The binder covers the exposed edge of a β-sheet on a thioesterase from Francisellaceae, along with the helices and loops beside it. In the starting design, its second strand pairs with that edge, while its first helix rests on a largely hydrophobic patch nearby. All structures and outcomes here are computed, with nothing measured at the bench.

Target sequence: MMDQLKYFIYETKVLPKHIDPNNHLNNIVYLQWMQDIAIAHVKANGVFDVTEKYGLTWFAKKHTIEYLAQGFLGDDIIVVTWVESISKISTFRKYHIYRKSDKKLLCKADTLWVMVNAQKGRPAKIPTELVEIFDKYNDFEIDDVAKLI

Starting binder: GNRFELTPADREEMSRRIEELLGLPPEYVKITFVTEEDEDGNDILKATIIEISADEPEEALRANGLR

Predicted starting complex, target first:
Amino acid sequence: MMDQLKYFIYETKVLPKHIDPNNHLNNIVYLQWMQDIAIAHVKANGVFDVTEKYGLTWFAKKHTIEYLAQGFLGDDIIVVTWVESISKISTFRKYHIYRKSDKKLLCKADTLWVMVNAQKGRPAKIPTELVEIFDKYNDFEIDDVAKLI
Amino acid sequence: GNRFELTPADREEMSRRIEELLGLPPEYVKITFVTEEDEDGNDILKATIIEISADEPEEALRANGLR
């Protein structure tokens, strides 16, 4: 239960709509899953509600995606995400994406999320209340994320 | 091997799909693709996607390690 608030797990499946005409999992789908799980995580751990309270929003400045192995139609997929570090205006979020059947790591990714004033669109300091949420859940670490799946 | 190879046409198509997914005109996003080798000699495709707003100059990107 406490590890779901730091390390968030999302299960999905490779469906026909995810496959390109050559029967390969389309690489754009990983970015779609990254956005979905990041939103789900911040809603589950209270970050979304507090961010909205302050009139702030999160902006994805940079994604880095490493495609390590191919996914195939019908694969069951596990996406794990967590916030690795926090600065004054940003969080560094990581993602590992596995095939469930053999625990093969298909993709590693990260996103730099920047705090932004929702009306002005300019970078803003992360409120202390949000820093406290991240600190609350950062009281344990896992050296091998694959152990969570 | 599971090699990831993108032709220039494949890179262009993937960039278009990324722009479409993000809902951003091309001038608000920079997309690069690089093929690297892992420790075992396997090819890894790496995509870097940087979203640029009119209100965030390049200095903010450097300060957050985006360059």

Each mutant is built on the template, meaning the best design so far, and compared with it. Substitutions are always in the binder.

What does R to Q at position 17 do? The predicted effect is positive, and this mutant becomes the template. On the first helix, arginine and glutamine both lie against the target's I28. A shorter, uncharged side chain may suit that hydrophobic neighbour better, though the contact itself is unchanged.

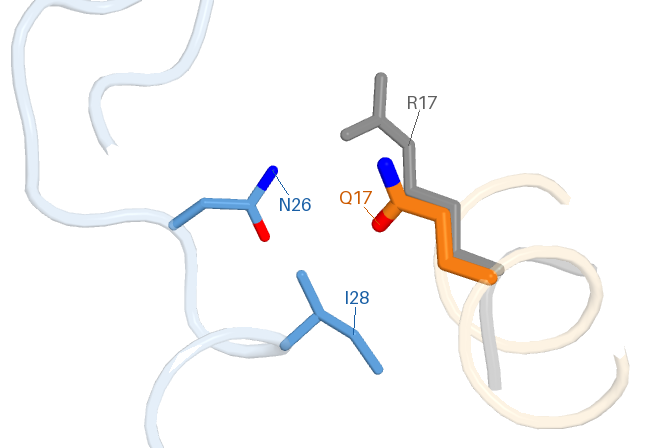
R to Q at position 17, with the old side chain in gray, the new one in orange, and target residues N26 and I28 in blue. In every panel, a dashed line is a polar contact in that particular model; some don't hold up in repeat predictions, and the text doesn't count them.

How about I to F at position 18 with A to L at position 47? The modelled interface deteriorates. On the helix, F18 keeps the target's I28 and adds L31. On the strand, L47 retains its backbone hydrogen bond to the target's I65 and now presses against I65 and Y67. However, binder M14 loses its contact with Y67, so the added bulk may displace useful packing.

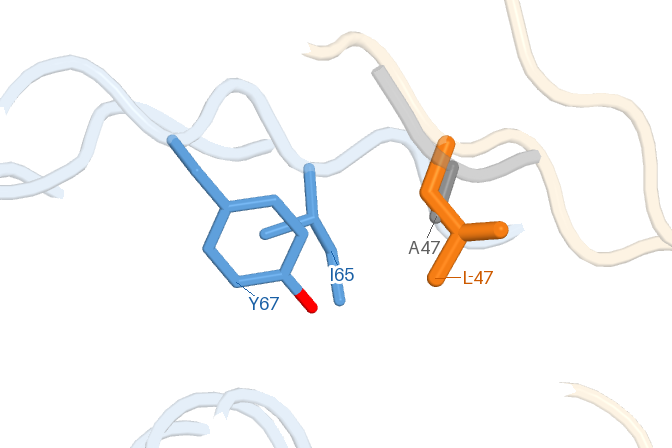
A to L at position 47, beside target residues I65 and Y67.

What follows from A to P at position 47 and I to V at position 50? The pair is predicted to be very harmful. The backbone bond from position 47 to the target's I65 disappears, as does that from binder L45 to Y67. The strand slides until binder T48 pairs with Y67 and V50 with I65. Proline, which has no backbone NH to donate, is the likelier culprit.

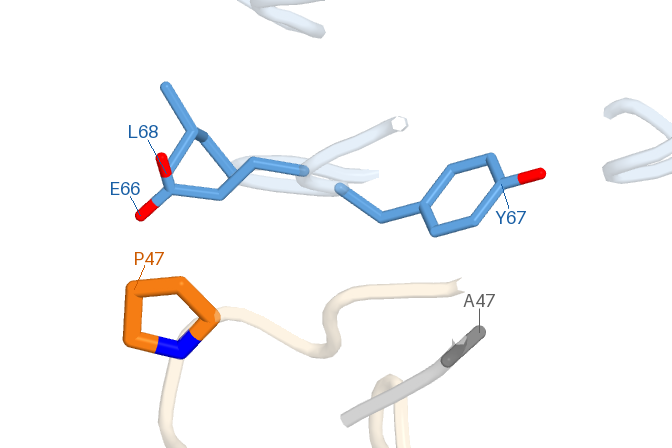
A to P at position 47 near target E66, Y67 and L68, with the old binder laid onto the new pose.

Where do I to L at position 44 and I to F at position 50 lead? Their predicted effect is negative. The two strand positions keep their respective target partners, L68 and K62, but the binder sits differently. These contacts do not explain the loss.

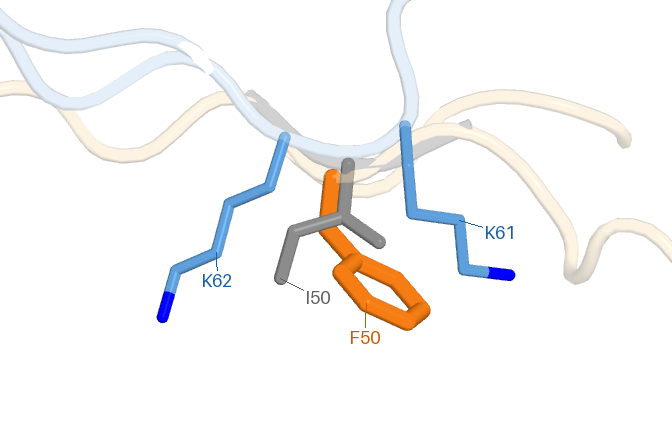
I to F at position 50, with target K61 and K62.

What about R to V at position 3 plus L to F at position 21? This mutant is predicted to be harmful, and the binder moves. Loop position 3 gives up a hydrogen bond to the target's H24, instead meeting L68 and A69 and bonding through its backbone to Q70. On the helix, F21 keeps the target's L31 and Q32 but trades hydrophobic I28 for polar Q35. Either exchange could be responsible.

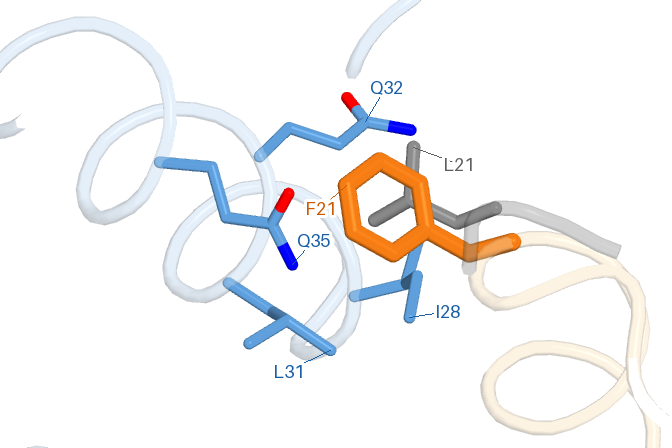
L to F at position 21, among target I28, L31, Q32 and Q35.

How does R to P at position 3 fare with K to I at position 46? The predicted effect is neutral, so the template stays. P3 loses arginine's hydrogen bond to the target's H24 but makes a backbone bond to Q70. I46 touches the target's E66 as lysine does, suggesting that a positive charge is not essential there.

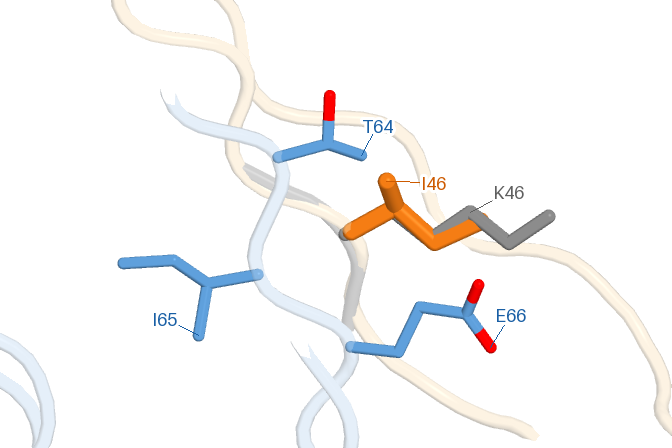
K to I at position 46, alongside target T64, I65 and E66.

What happens with T to V at position 48? The modelled interface improves, and V48 is carried forward. Where threonine touches the target's K62, valine forms a backbone bond with I65 and nestles against Y67. The strand register, meaning which residues pair across the sheet, moves by one: binder K46 replaces L45 as the backbone partner of Y67. Exchanging a hydroxyl for a methyl plausibly favors this seat beside an aromatic ring.

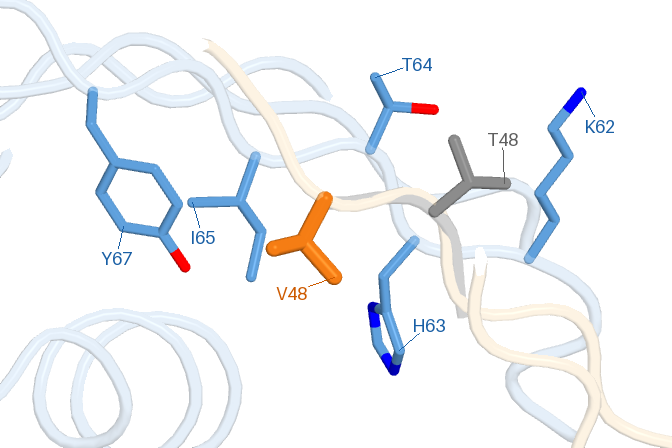
T to V at position 48, with target K62, H63, T64, I65 and Y67.

And L to V at position 66? It is predicted to be harmless, but is not kept. In the binder's tail, leucine reaches the target's A38, I39, W58 and W113. The shorter valine keeps the tryptophans and adds backbone hydrogen bonds to T57 and W58, which may offset the lost helix contacts.

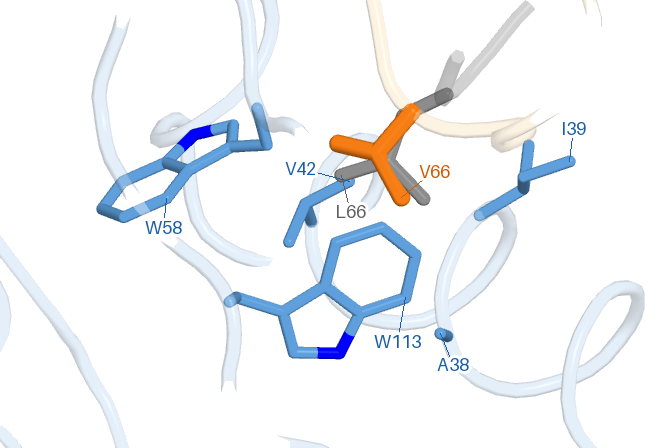
L to V at position 66, amid target A38, I39, V42, W58 and W113.

What comes of N to E at position 2 with I to V at position 50? The modelled interface holds level, and the template stands. E2 loses asparagine's backbone bond to the target's L68 and only grazes that region. V50 preserves both the backbone pairing and the packing with the target's H63, so a smaller branched hydrophobe seems sufficient.

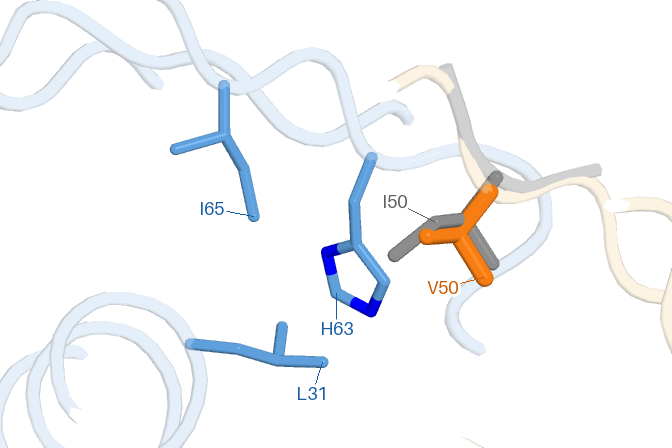
I to V at position 50, near target L31, H63 and I65.

How do V to A at position 48 and L to V at position 61 compare? The predicted effect is neutral, and neither is adopted. A48 still bonds to the target's I65 and touches Y67, hinting that being nonpolar matters more here than having valine's shape. On the second helix, position 61 swaps the target's T57 and V116 for A118 and G121.

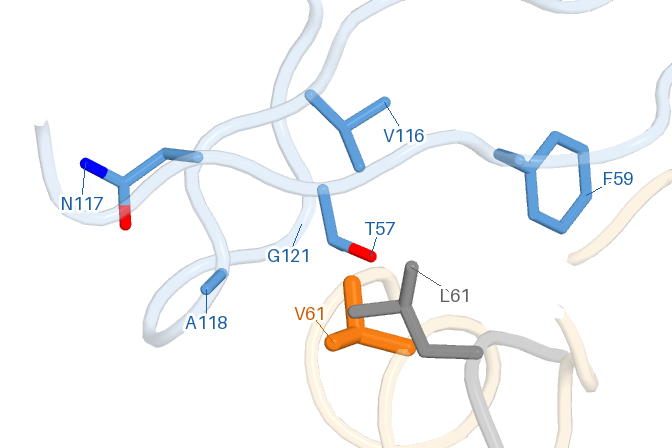
L to V at position 61, with target T57, F59, V116, A118 and G121.

What does I to N at position 50 bring? The modelled interface deteriorates. Position 50 loses its pairing with the target's H63 and meets K62 instead. The strand slips back toward its earlier register, with binder L45 again bonded to the target's Y67 and binder V48 parted from I65. A polar amide probably fits poorly where isoleucine and valine both sit comfortably.

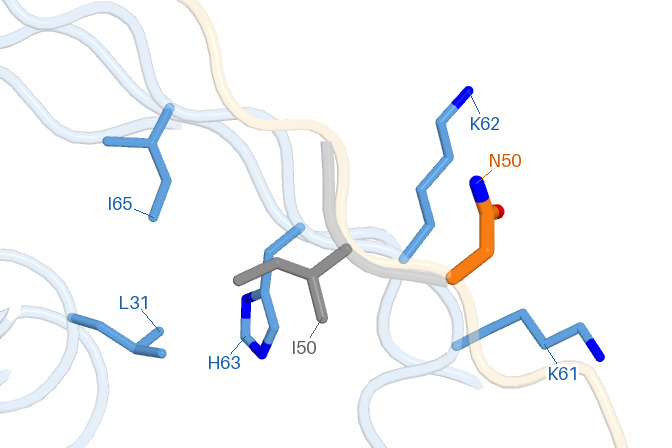
I to N at position 50, with target L31, K61, K62, H63 and I65.

What if R to P at position 3 comes with E to A at position 56? The combination is predicted to be helpful, and both join the template. R3 only brushes the target's Q70 at this stage, whereas P3 settles against H24 and Q70. Loop position 56 has no lasting target contact in either form. Elsewhere, binder R67 gains a backbone bond to the target's K43, while binder L21 and A60 lose I28 and F59 respectively. Proline may steady its loop, but neither substitution can take the credit alone.

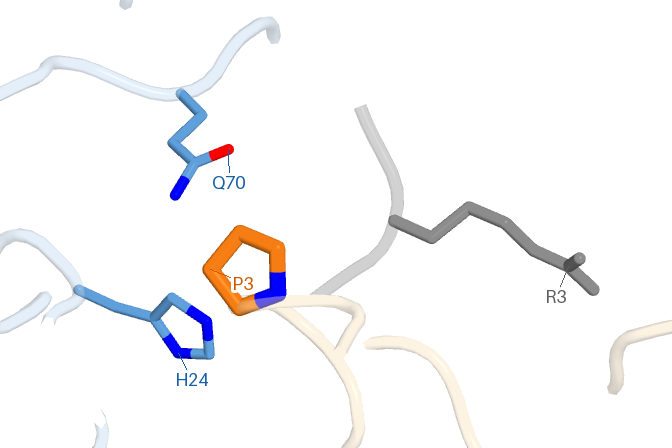
R to P at position 3 beside target H24 and Q70, with the old binder laid onto the new pose.

How does K to R at position 46 turn out? It is predicted to be harmless, leaving the template as it is. Both residues pair with the target's Y67 through the backbone, which a swap between positive side chains need not disturb.

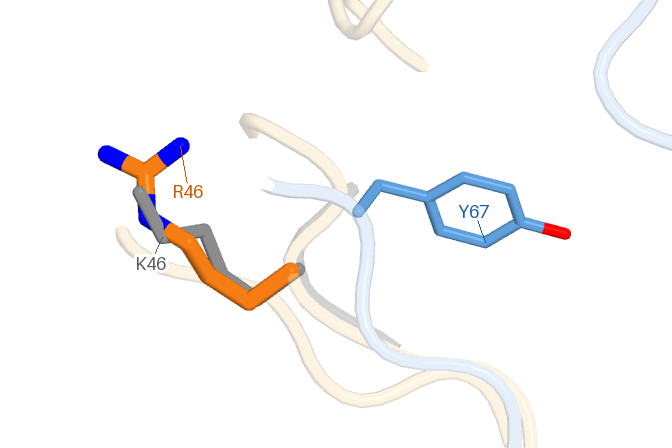
K to R at position 46, next to target Y67.

What about E to P at position 5 with E to D at position 58? The modelled interface is about as good as before, and neither is retained. Loop position 5 makes no stable target contact either way, although neighbouring P3 trades its packing for a backbone bond to the target's Q70. On the second helix, the shorter D58 lets go of the target's K120.

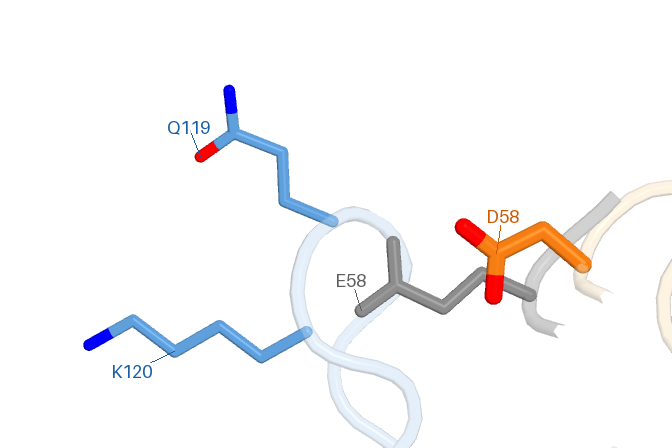
E to D at position 58, with target Q119 and K120.

What is the effect of R to W at position 62? The prediction is neutral, so arginine stays. Its hydrogen bond from the second helix to the backbone of the target's A118 vanishes, and tryptophan finds no regular partner. That bond apparently contributes little.

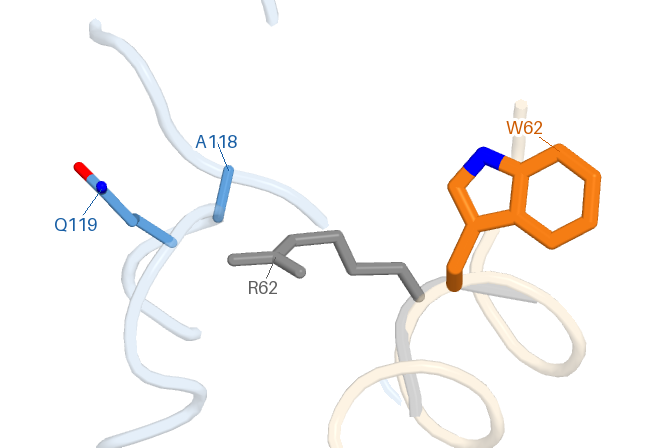
R to W at position 62, near target A118 and Q119.

And E to D at position 58 by itself? The substitution is predicted to be harmless and is not taken up. Glutamate rests against the target's K120, while aspartate only skims Q119 and K120, suggesting that close contact here is dispensable.

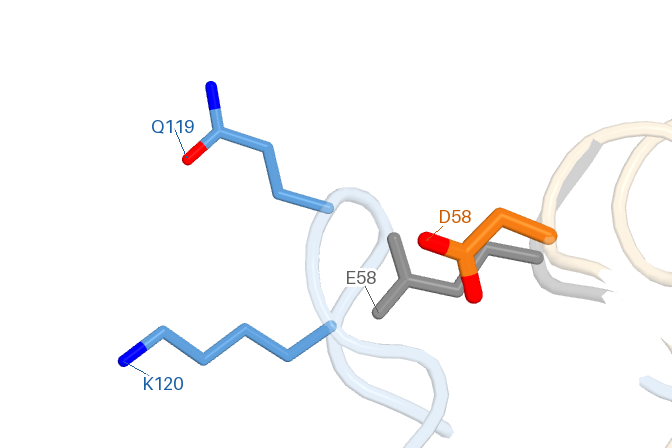
E to D at position 58, shown beside target Q119 and K120.

The best design overall combines R to P at position 3, R to Q at position 17, T to V at position 48 and E to A at position 56. It ranks far above the start, and its interface is confidently predicted.

Its sequence: GNPFELTPADREEMSRQIEELLGLPPEYVKITFVTEEDEDGNDILKAVIIEISADAPEEALRANGLR

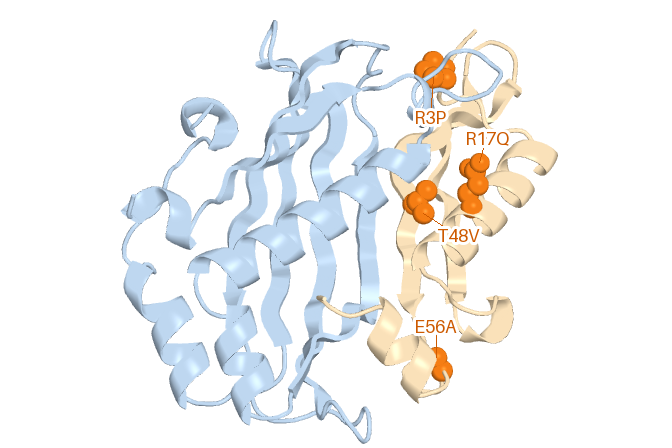
The whole complex, with the target in pale blue, the binder in pale orange, and side chains that differ from the start as orange spheres.

For this target, the predictions favor a strand whose positions 46, 48, 50 and 52 pair through the backbone with the target's Y67, I65, H63 and K61. That register goes with compact nonpolar side chains: valine or alanine at 48, and isoleucine or valine at 50. Position 46 accepts lysine or arginine.

Around the strand, the favored binder covers the target's I28 and L31 with M14, L21, L22 and an uncharged Q17. It sets P3 and F4 against the target's Q70 loop, has alanine at 56, and offers an aliphatic residue at 66 to the target's W58 and W113. Binder positions 58 and 62 appear more forgiving. The predictions argue against polar asparagine at 50 and, with less certain blame because they come in paired substitutions, against proline within the pairing strand or added bulk at 18, 21, 47 and 50.